On one helix of a bacterial antibiotic biosynthesis monooxygenase sits a lysine that an antibody Fv design surrounded with three acidic side chains. That design was the starting point for a series of mutants. Every structure and outcome here was computed, with effects judged by comparing predicted interfaces, and nothing was measured.

The target: MGEIIVNAVLTVKAGLADQVFPILSTVYKATQNEPGCLRYTLHQSIENEHQFMLYEVYQDEAALEAHIASDHYKAYREQIELYLEDRQVTKYVEMTF

The starting Fv: VH: QVQLQESGPGLVKPSETLSLTCTVSGFSISNHLLHWVRQAPGKGLEWLGVITFFGSAYYNTPFTSRLTISVDTSKNQFSLKLSSVTAADTAVYYCARESKDEIAHWGQGTLVTVSS VL: EIVLTQSPDFQSVTPKEKVTITCRASQSVGKNLHWYQQKPDQSPKLLIKHASTLESGIPSRFSGSGSGTDFTLTINSLEAEDAATYYCQQDLILPWTFGQGTKLEIK

In silico complex, binder last:
């Protein structure tokens, strides 16, 4: 199977954006060392400072499963939950023309 | 060319506030993490904190009550204020830029001496 | 807080010798460990990033290895200009920390 793209949109509770910075920093940096993760970038919305977006590219589904099984992913999910108003995660495959 | 330059008073009296500015050129601070690091004479490097251009900051634990890092994107500057200083705060202070997950660009450093 | 402990604290070395400096982390940092060189009266200079990747412009006699808790900086065939203090630094977990430094002197 081809590359798997993941788009994770995180909406942080009002006034709590500073609280997620260390959590997002750690998962961002740890994920850079995954051999199957081809790209992992963190974005903050210019329209809503409490909204963040992770853009993720995995070489295949097994690489995505390894990311989800990792200690740094589990820690990020446990730590960030109390600060989130919403989390929307969508998987994609690239369409080529 | 990326450049960072620290500036501020070289001498600060005990109990007062140490205030430094880092002026940057060759890049916009809107896309980078900005750090302060210090080094007491003859000692090692001590990380003080980091800030984003949005003003989100994280401070090293011993400094959480005394340290404020701020950014002024319109001036391409970020600054450090350390309150209630003692002789133990005498050090060379560096500002540095993190880009692509590493700190590769450092200012020249500025010595601040805390003395009566 | 992750404590980084370097060894040795000092080493006096002859040019052309191989030098090995170690850094031990108090808990795993994966590959989020970087090496800096600092010469007297100068700012730190990044040498090695992510445990083993040589920074652009750094001589190939420098190399890094390790992951998790145990890391090594190696200088193959030391040059006189390599006299400096070397620091490891981790940036996985805030607050980010430096090792205490290893000073190399030339005999």

Antibody residues carry HC or LC for the heavy or light chain, numbered sequentially along each, and residues without a prefix belong to the target. The lysine, K29, formed salt bridges with HC E98, HC D101 and LC D91. Two helical turns away, F21 lay against several side chains, including HC L33, HC T52 and LC L94. Each mutant was compared with its parent, the best design up to that point.

The LC N32L and LC L92T changes together hurt predicted binding badly. In CDR-L1, the asparagine had hydrogen-bonded to N33 and the backbone of K29, while the CDR-L3 leucine had rested against T26, K29 and A30. Leucine cannot replace an amide's hydrogen bonds, and threonine offers less nonpolar surface. Either loss could have mattered, but the mutant could not be placed reliably on the target.

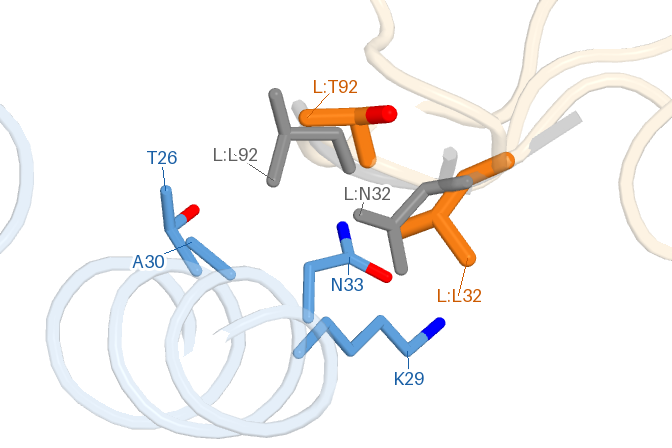
LC N32L and LC L92T near T26, K29, A30 and N33, with old side chains in gray, new ones in orange and target residues in blue. Throughout, dashed lines are the polar contacts of just the one model drawn; a bond that most other predictions lack is treated as absent in the text.

As for HC E98Q in CDR-H3, the antibody ended up binding worse in the model. The glutamate's salt bridge to K29 dwindled to a glancing contact. Since glutamine is about the same size but neutral, the missing charge was the likely cause.

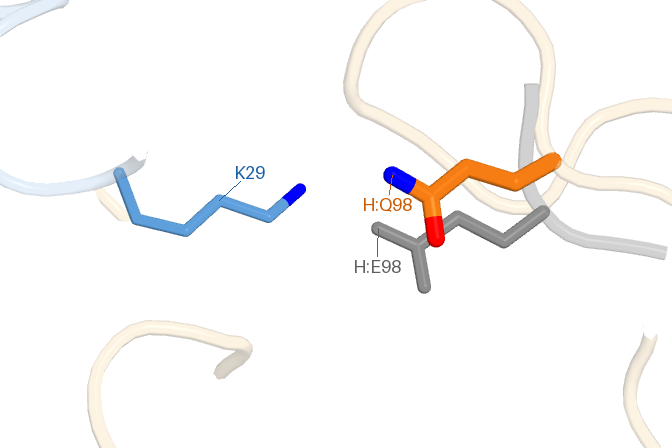
HC E98Q beside the target's K29.

Our model suggested that HC S56T with LC I93V enhanced recognition of the target. The CDR-H2 serine had hydrogen-bonded to D18. Threonine, with its extra methyl group, packed against D18 and F21 and hydrogen-bonded to Q44, while nearby HC F54 gained contact with S45. LC 93 only grazed T26 before and after, so the contacts pointed to the threonine, though this pair alone could not prove it. The mutant became the parent.

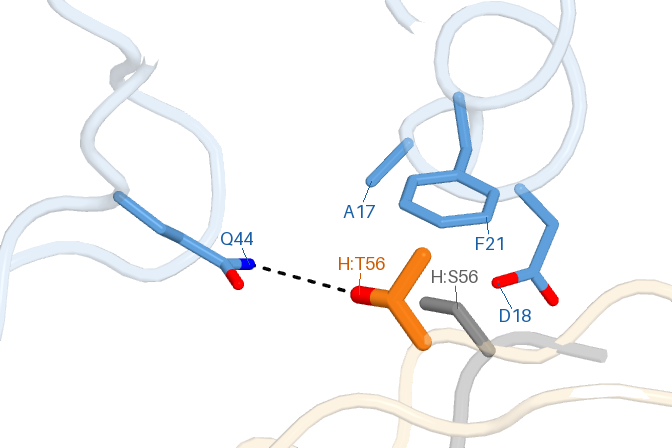
HC S56T with A17, D18, F21 and Q44 of the target.

For the mutant combining HC A57G and LC D91N, predicted binding was on a par with the parent. The backbone hydrogen bond from HC 57 to D18 disappeared, and LC 91 traded its salt bridge with K29 for a backbone hydrogen bond. HC T56 left F21 and formed a hydrogen bond to D18, one of several adjustments that may have offset the losses. Neither substitution was kept.

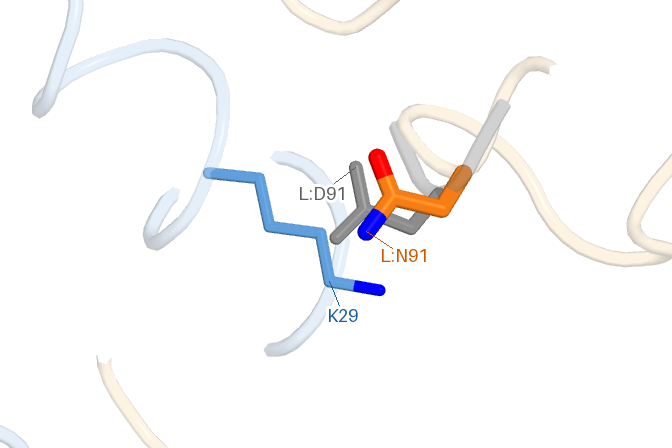
LC D91N beside the target's K29.

The HC E102T change was neutral for predicted binding, and the parent stayed. Both side chains merely brushed K29. Unlike HC E98, this CDR-H3 glutamate had no salt bridge to lose, which probably made its charge dispensable.

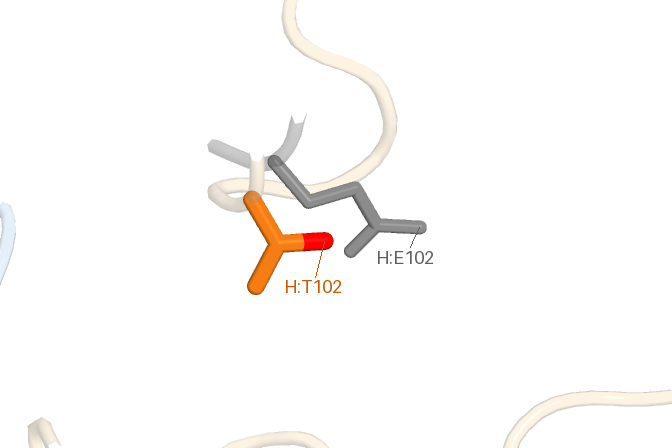
HC E102T, with no target residue near enough to draw.

With HC T52Q and HC T56F, the modelled antibody ended up binding far worse. Both threonines had touched F21 and hydrogen-bonded to Q44. In the mutant the antibody shifted, placing the glutamine by P22, T26 and Q79 and the phenylalanine against T26, D71, H72 and A75, while HC F54 lost S45 and I46. The larger side chains plausibly did not fit the original space, and their new contacts did not compensate.

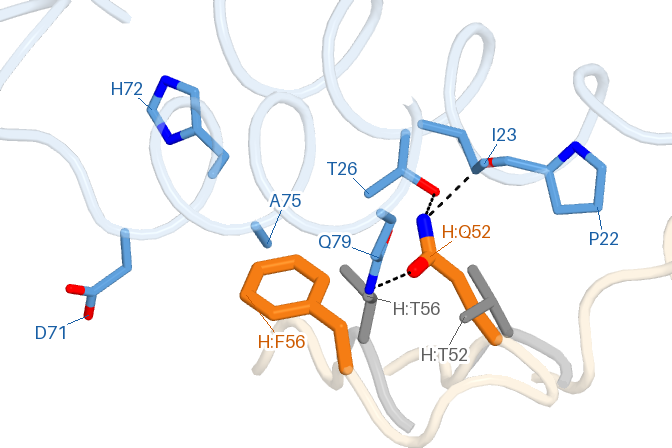
HC T52Q and HC T56F with P22, I23, T26, D71, H72, A75 and Q79, the parent laid onto the new pose.

The model suggested that HC T56S with HC E98D greatly hindered recognition. Serine gave up the threonine's packing and its bond to Q44. Aspartate still bridged to K29, but it is one carbon shorter, and contacts around it changed, with HC D101 losing its packing against Y28. The cost could have come from either substitution or both.

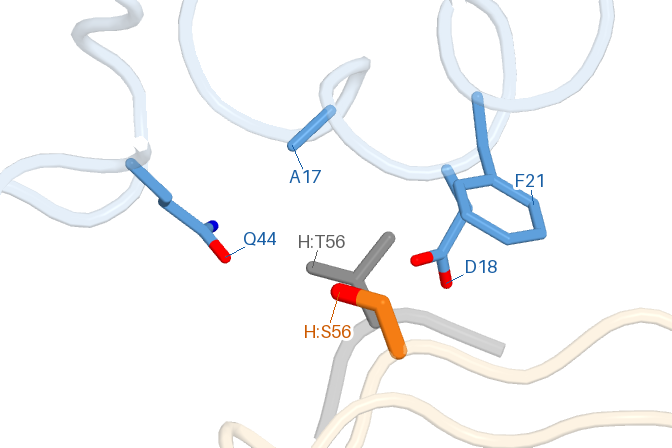
HC T56S near the target's A17, D18, F21 and Q44.

For HC L33F with HC F54I, the result was a loss in predicted binding relative to the parent. The new CDR-H1 phenylalanine met F21 as leucine had, and the CDR-H2 isoleucine kept Q44 and I46 but lost S45. Extra bulk at the first position or branching near the backbone at the second might have fitted poorly, but the contacts gave no clear explanation.

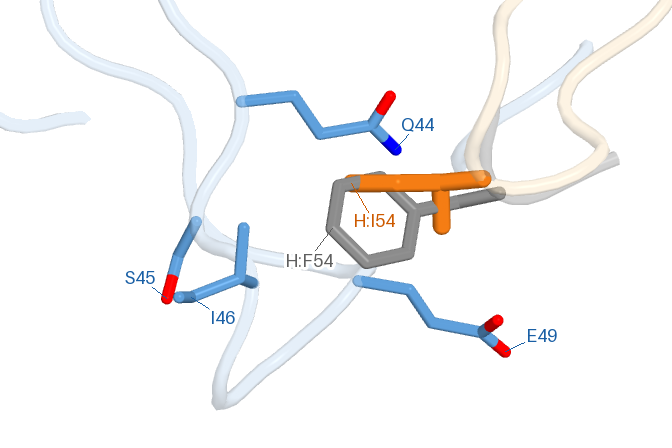
HC F54I near the target's Q44, S45, I46 and E49.

The HC F54L change helped predicted binding and was carried forward. Like isoleucine, leucine lay against Q44 and I46 without S45, so losing S45 was unlikely to explain the previous result. A smaller, flexible hydrophobe may suit this strand and loop better than a ring. The contacts alone did not account for the gain, especially as LC N32 lost its hydrogen bond to the K29 backbone.

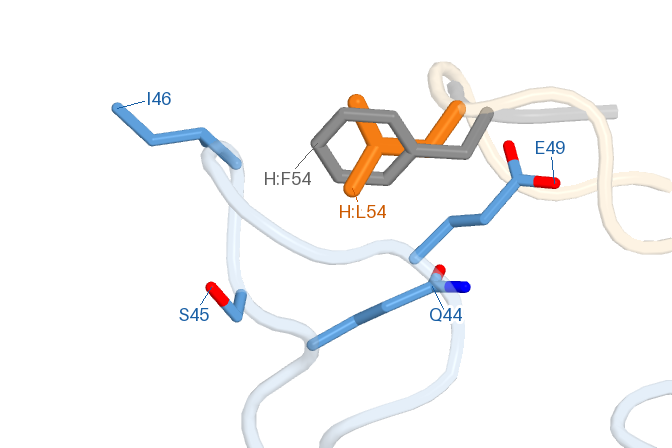
HC F54L with Q44, S45, I46 and E49 of the target.

As for HC L54F with HC T56S, which restored two starting residues, computed binding ended up worse. Phenylalanine touched the same residues as leucine, but serine only skimmed A17, D18 and Q44 and no longer reached F21. The hydrogen bonds from HC T52 to Q44 and HC A57 to D18 also vanished. Threonine may help seat the whole loop, although undoing the leucine could itself explain a loss.

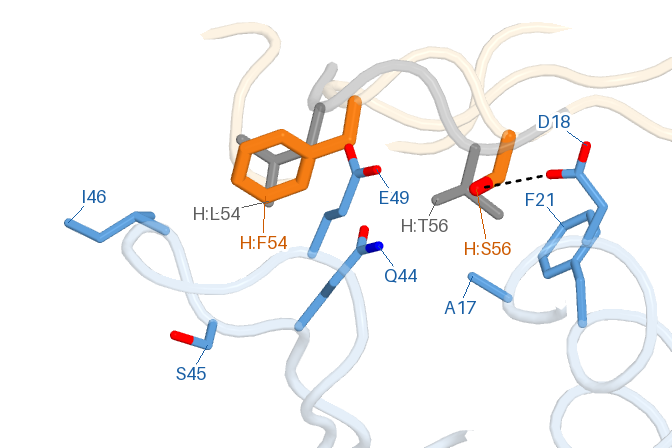
HC L54F and HC T56S among the target's A17, D18, F21, Q44, S45, I46 and E49.

Our model suggested that HC I103L with LC G30L improved recognition, and this mutant became the parent. In CDR-L1, glycine had made no lasting contact, whereas leucine reached A30, a small nonpolar partner. HC D101 gained a hydrogen bond to Y28, and LC N32 recovered its bond to the K29 backbone. The new packing was an appealing explanation, but HC 103, despite having no stable target contact in either form, could have contributed by shaping CDR-H3.

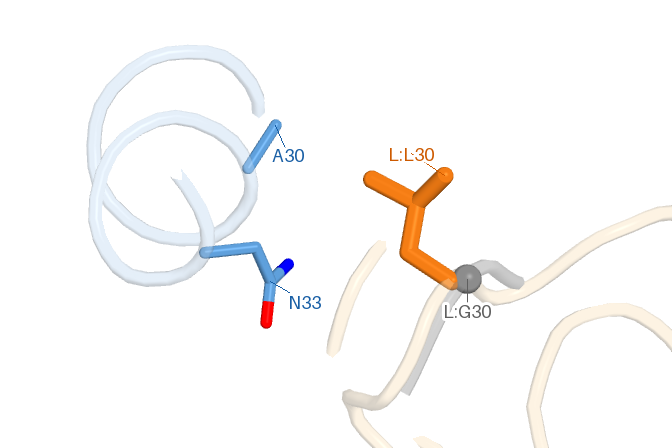
LC G30L beside the target's A30 and N33.

For LC V93I, predicted binding came out level with the parent, so valine stayed. Either residue made only fleeting contact with T26. This reversal supported the idea that HC S56T had supplied the gain when it arrived alongside LC I93V.

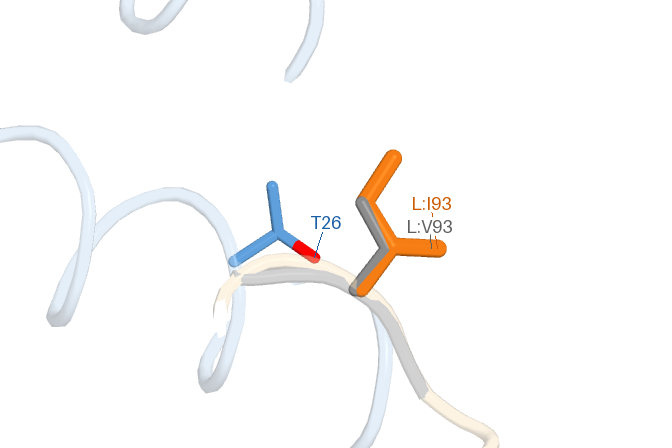
LC V93I beside the target's T26.

The HC T56K change hurt predicted binding. Lysine formed a salt bridge with D18 but surrendered the packing against A17 and F21 and the hydrogen bond to Q44. Its neighbors suffered too: HC L33 lost F21, HC T52 its bond to Q44, and HC A57 its bond to D18. One new charge pair was apparently poor payment for a snug fit.

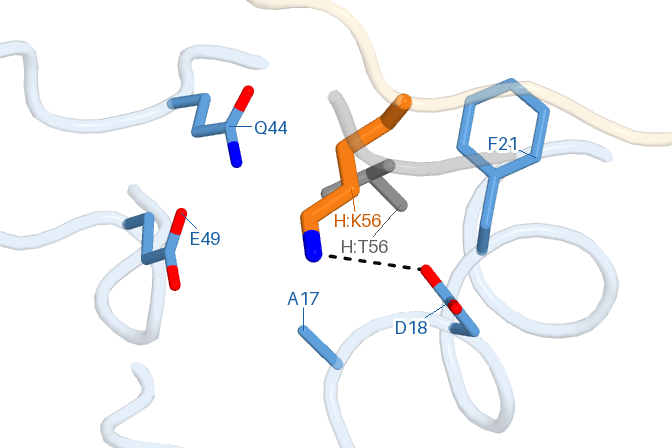
HC T56K with A17, D18, F21, Q44 and E49 of the target.

With HC L33Q and HC T56V, the antibody was predicted to bind far worse. Polar glutamine scarcely reached the F21 ring that leucine had covered. Valine, shaped like threonine, nestled against A17, D18 and F21 but had no hydroxyl for Q44. A hydrophobic contact and a hydrogen bond went together, so their costs could not be separated.

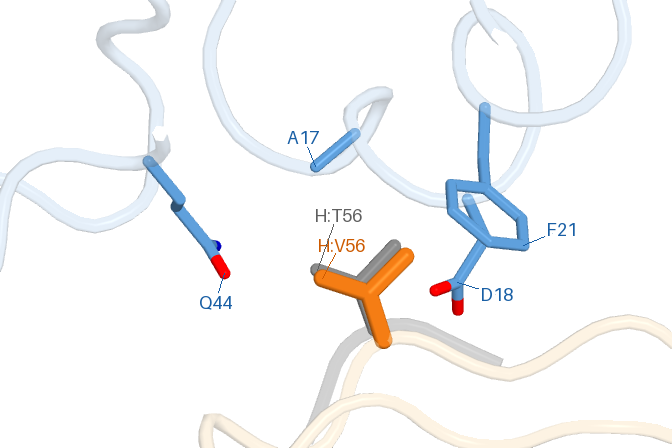
HC T56V near the target's A17, D18, F21 and Q44.

The model suggested that HC A57V left recognition about the same, and alanine was retained. Both residues hydrogen-bonded to D18 through their own backbone, which probably explained why the larger side chain mattered so little.

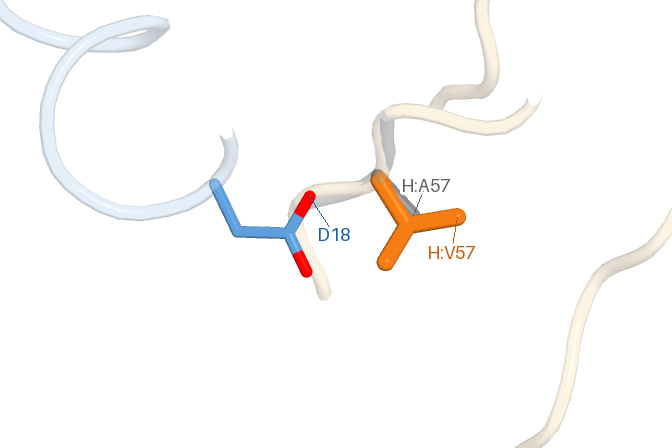
HC A57V beside the target's D18.

For HC D101I with LC D91T, the result was a large loss in predicted binding. HC D101 had packed against Y28 and hydrogen-bonded to it, and LC D91 had formed a salt bridge with K29. Removing both carboxylates plausibly stripped this helix of polar partners, though the mutant yielded no trustworthy complex in which to check.

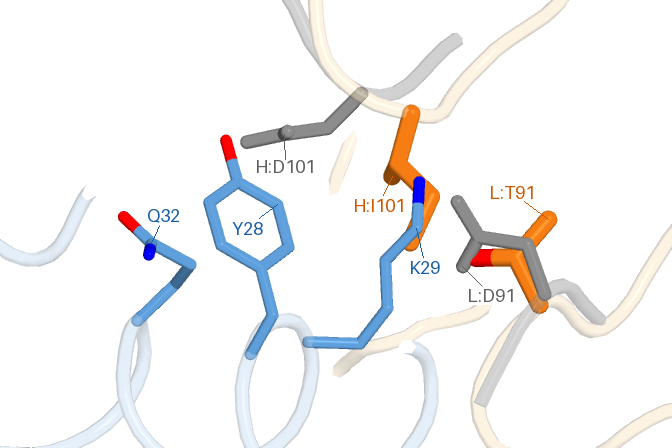
HC D101I and LC D91T near Y28, K29 and Q32, with the mutant laid onto the parent's pose.

The best design overall carried HC F54L, HC S56T, HC I103L, LC G30L and LC I93V. It was predicted to bind far better than the start, with a confidently modelled interface.

Its sequence: VH: QVQLQESGPGLVKPSETLSLTCTVSGFSISNHLLHWVRQAPGKGLEWLGVITFLGTAYYNTPFTSRLTISVDTSKNQFSLKLSSVTAADTAVYYCARESKDELAHWGQGTLVTVSS VL: EIVLTQSPDFQSVTPKEKVTITCRASQSVLKNLHWYQQKPDQSPKLLIKHASTLESGIPSRFSGSGSGTDFTLTINSLEAEDAATYYCQQDLVLPWTFGQGTKLEIK

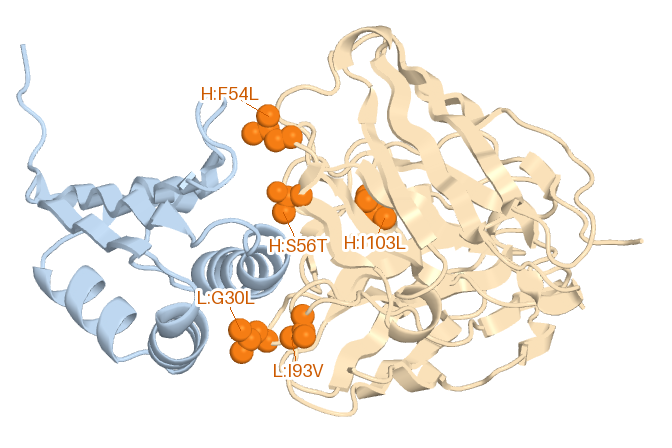
The final complex, with the target in pale blue, the antibody in pale orange and side chains that differ from the start as orange spheres.

Around K29, the predictions favored an acidic, polar setting: glutamate at HC 98, supported by LC D91, with HC D101 on Y28 and LC N32 bonding to N33 and the K29 backbone. The case for charge was clearest at HC 98, since asparagine was tolerated at LC 91 in one pair. Nonpolar packing flanked this center, with leucines at LC 30 and LC 92 near A30, leucines at HC 33 and LC 94 on F21, and HC Y58 on P22.

In CDR-H2, the predictions favored compact threonines at HC 52 and HC 56, each able to touch F21 while bonding to Q44, and leucine over phenylalanine at HC 54. HC 57, HC 102 and LC 93 tolerated the substitutions tried. The models argued against neutralizing HC E98 or putting lysine at HC 56 and, from paired substitutions only, against enlarging both threonines, replacing HC L33, or removing the polar partners of Y28, K29 and N33.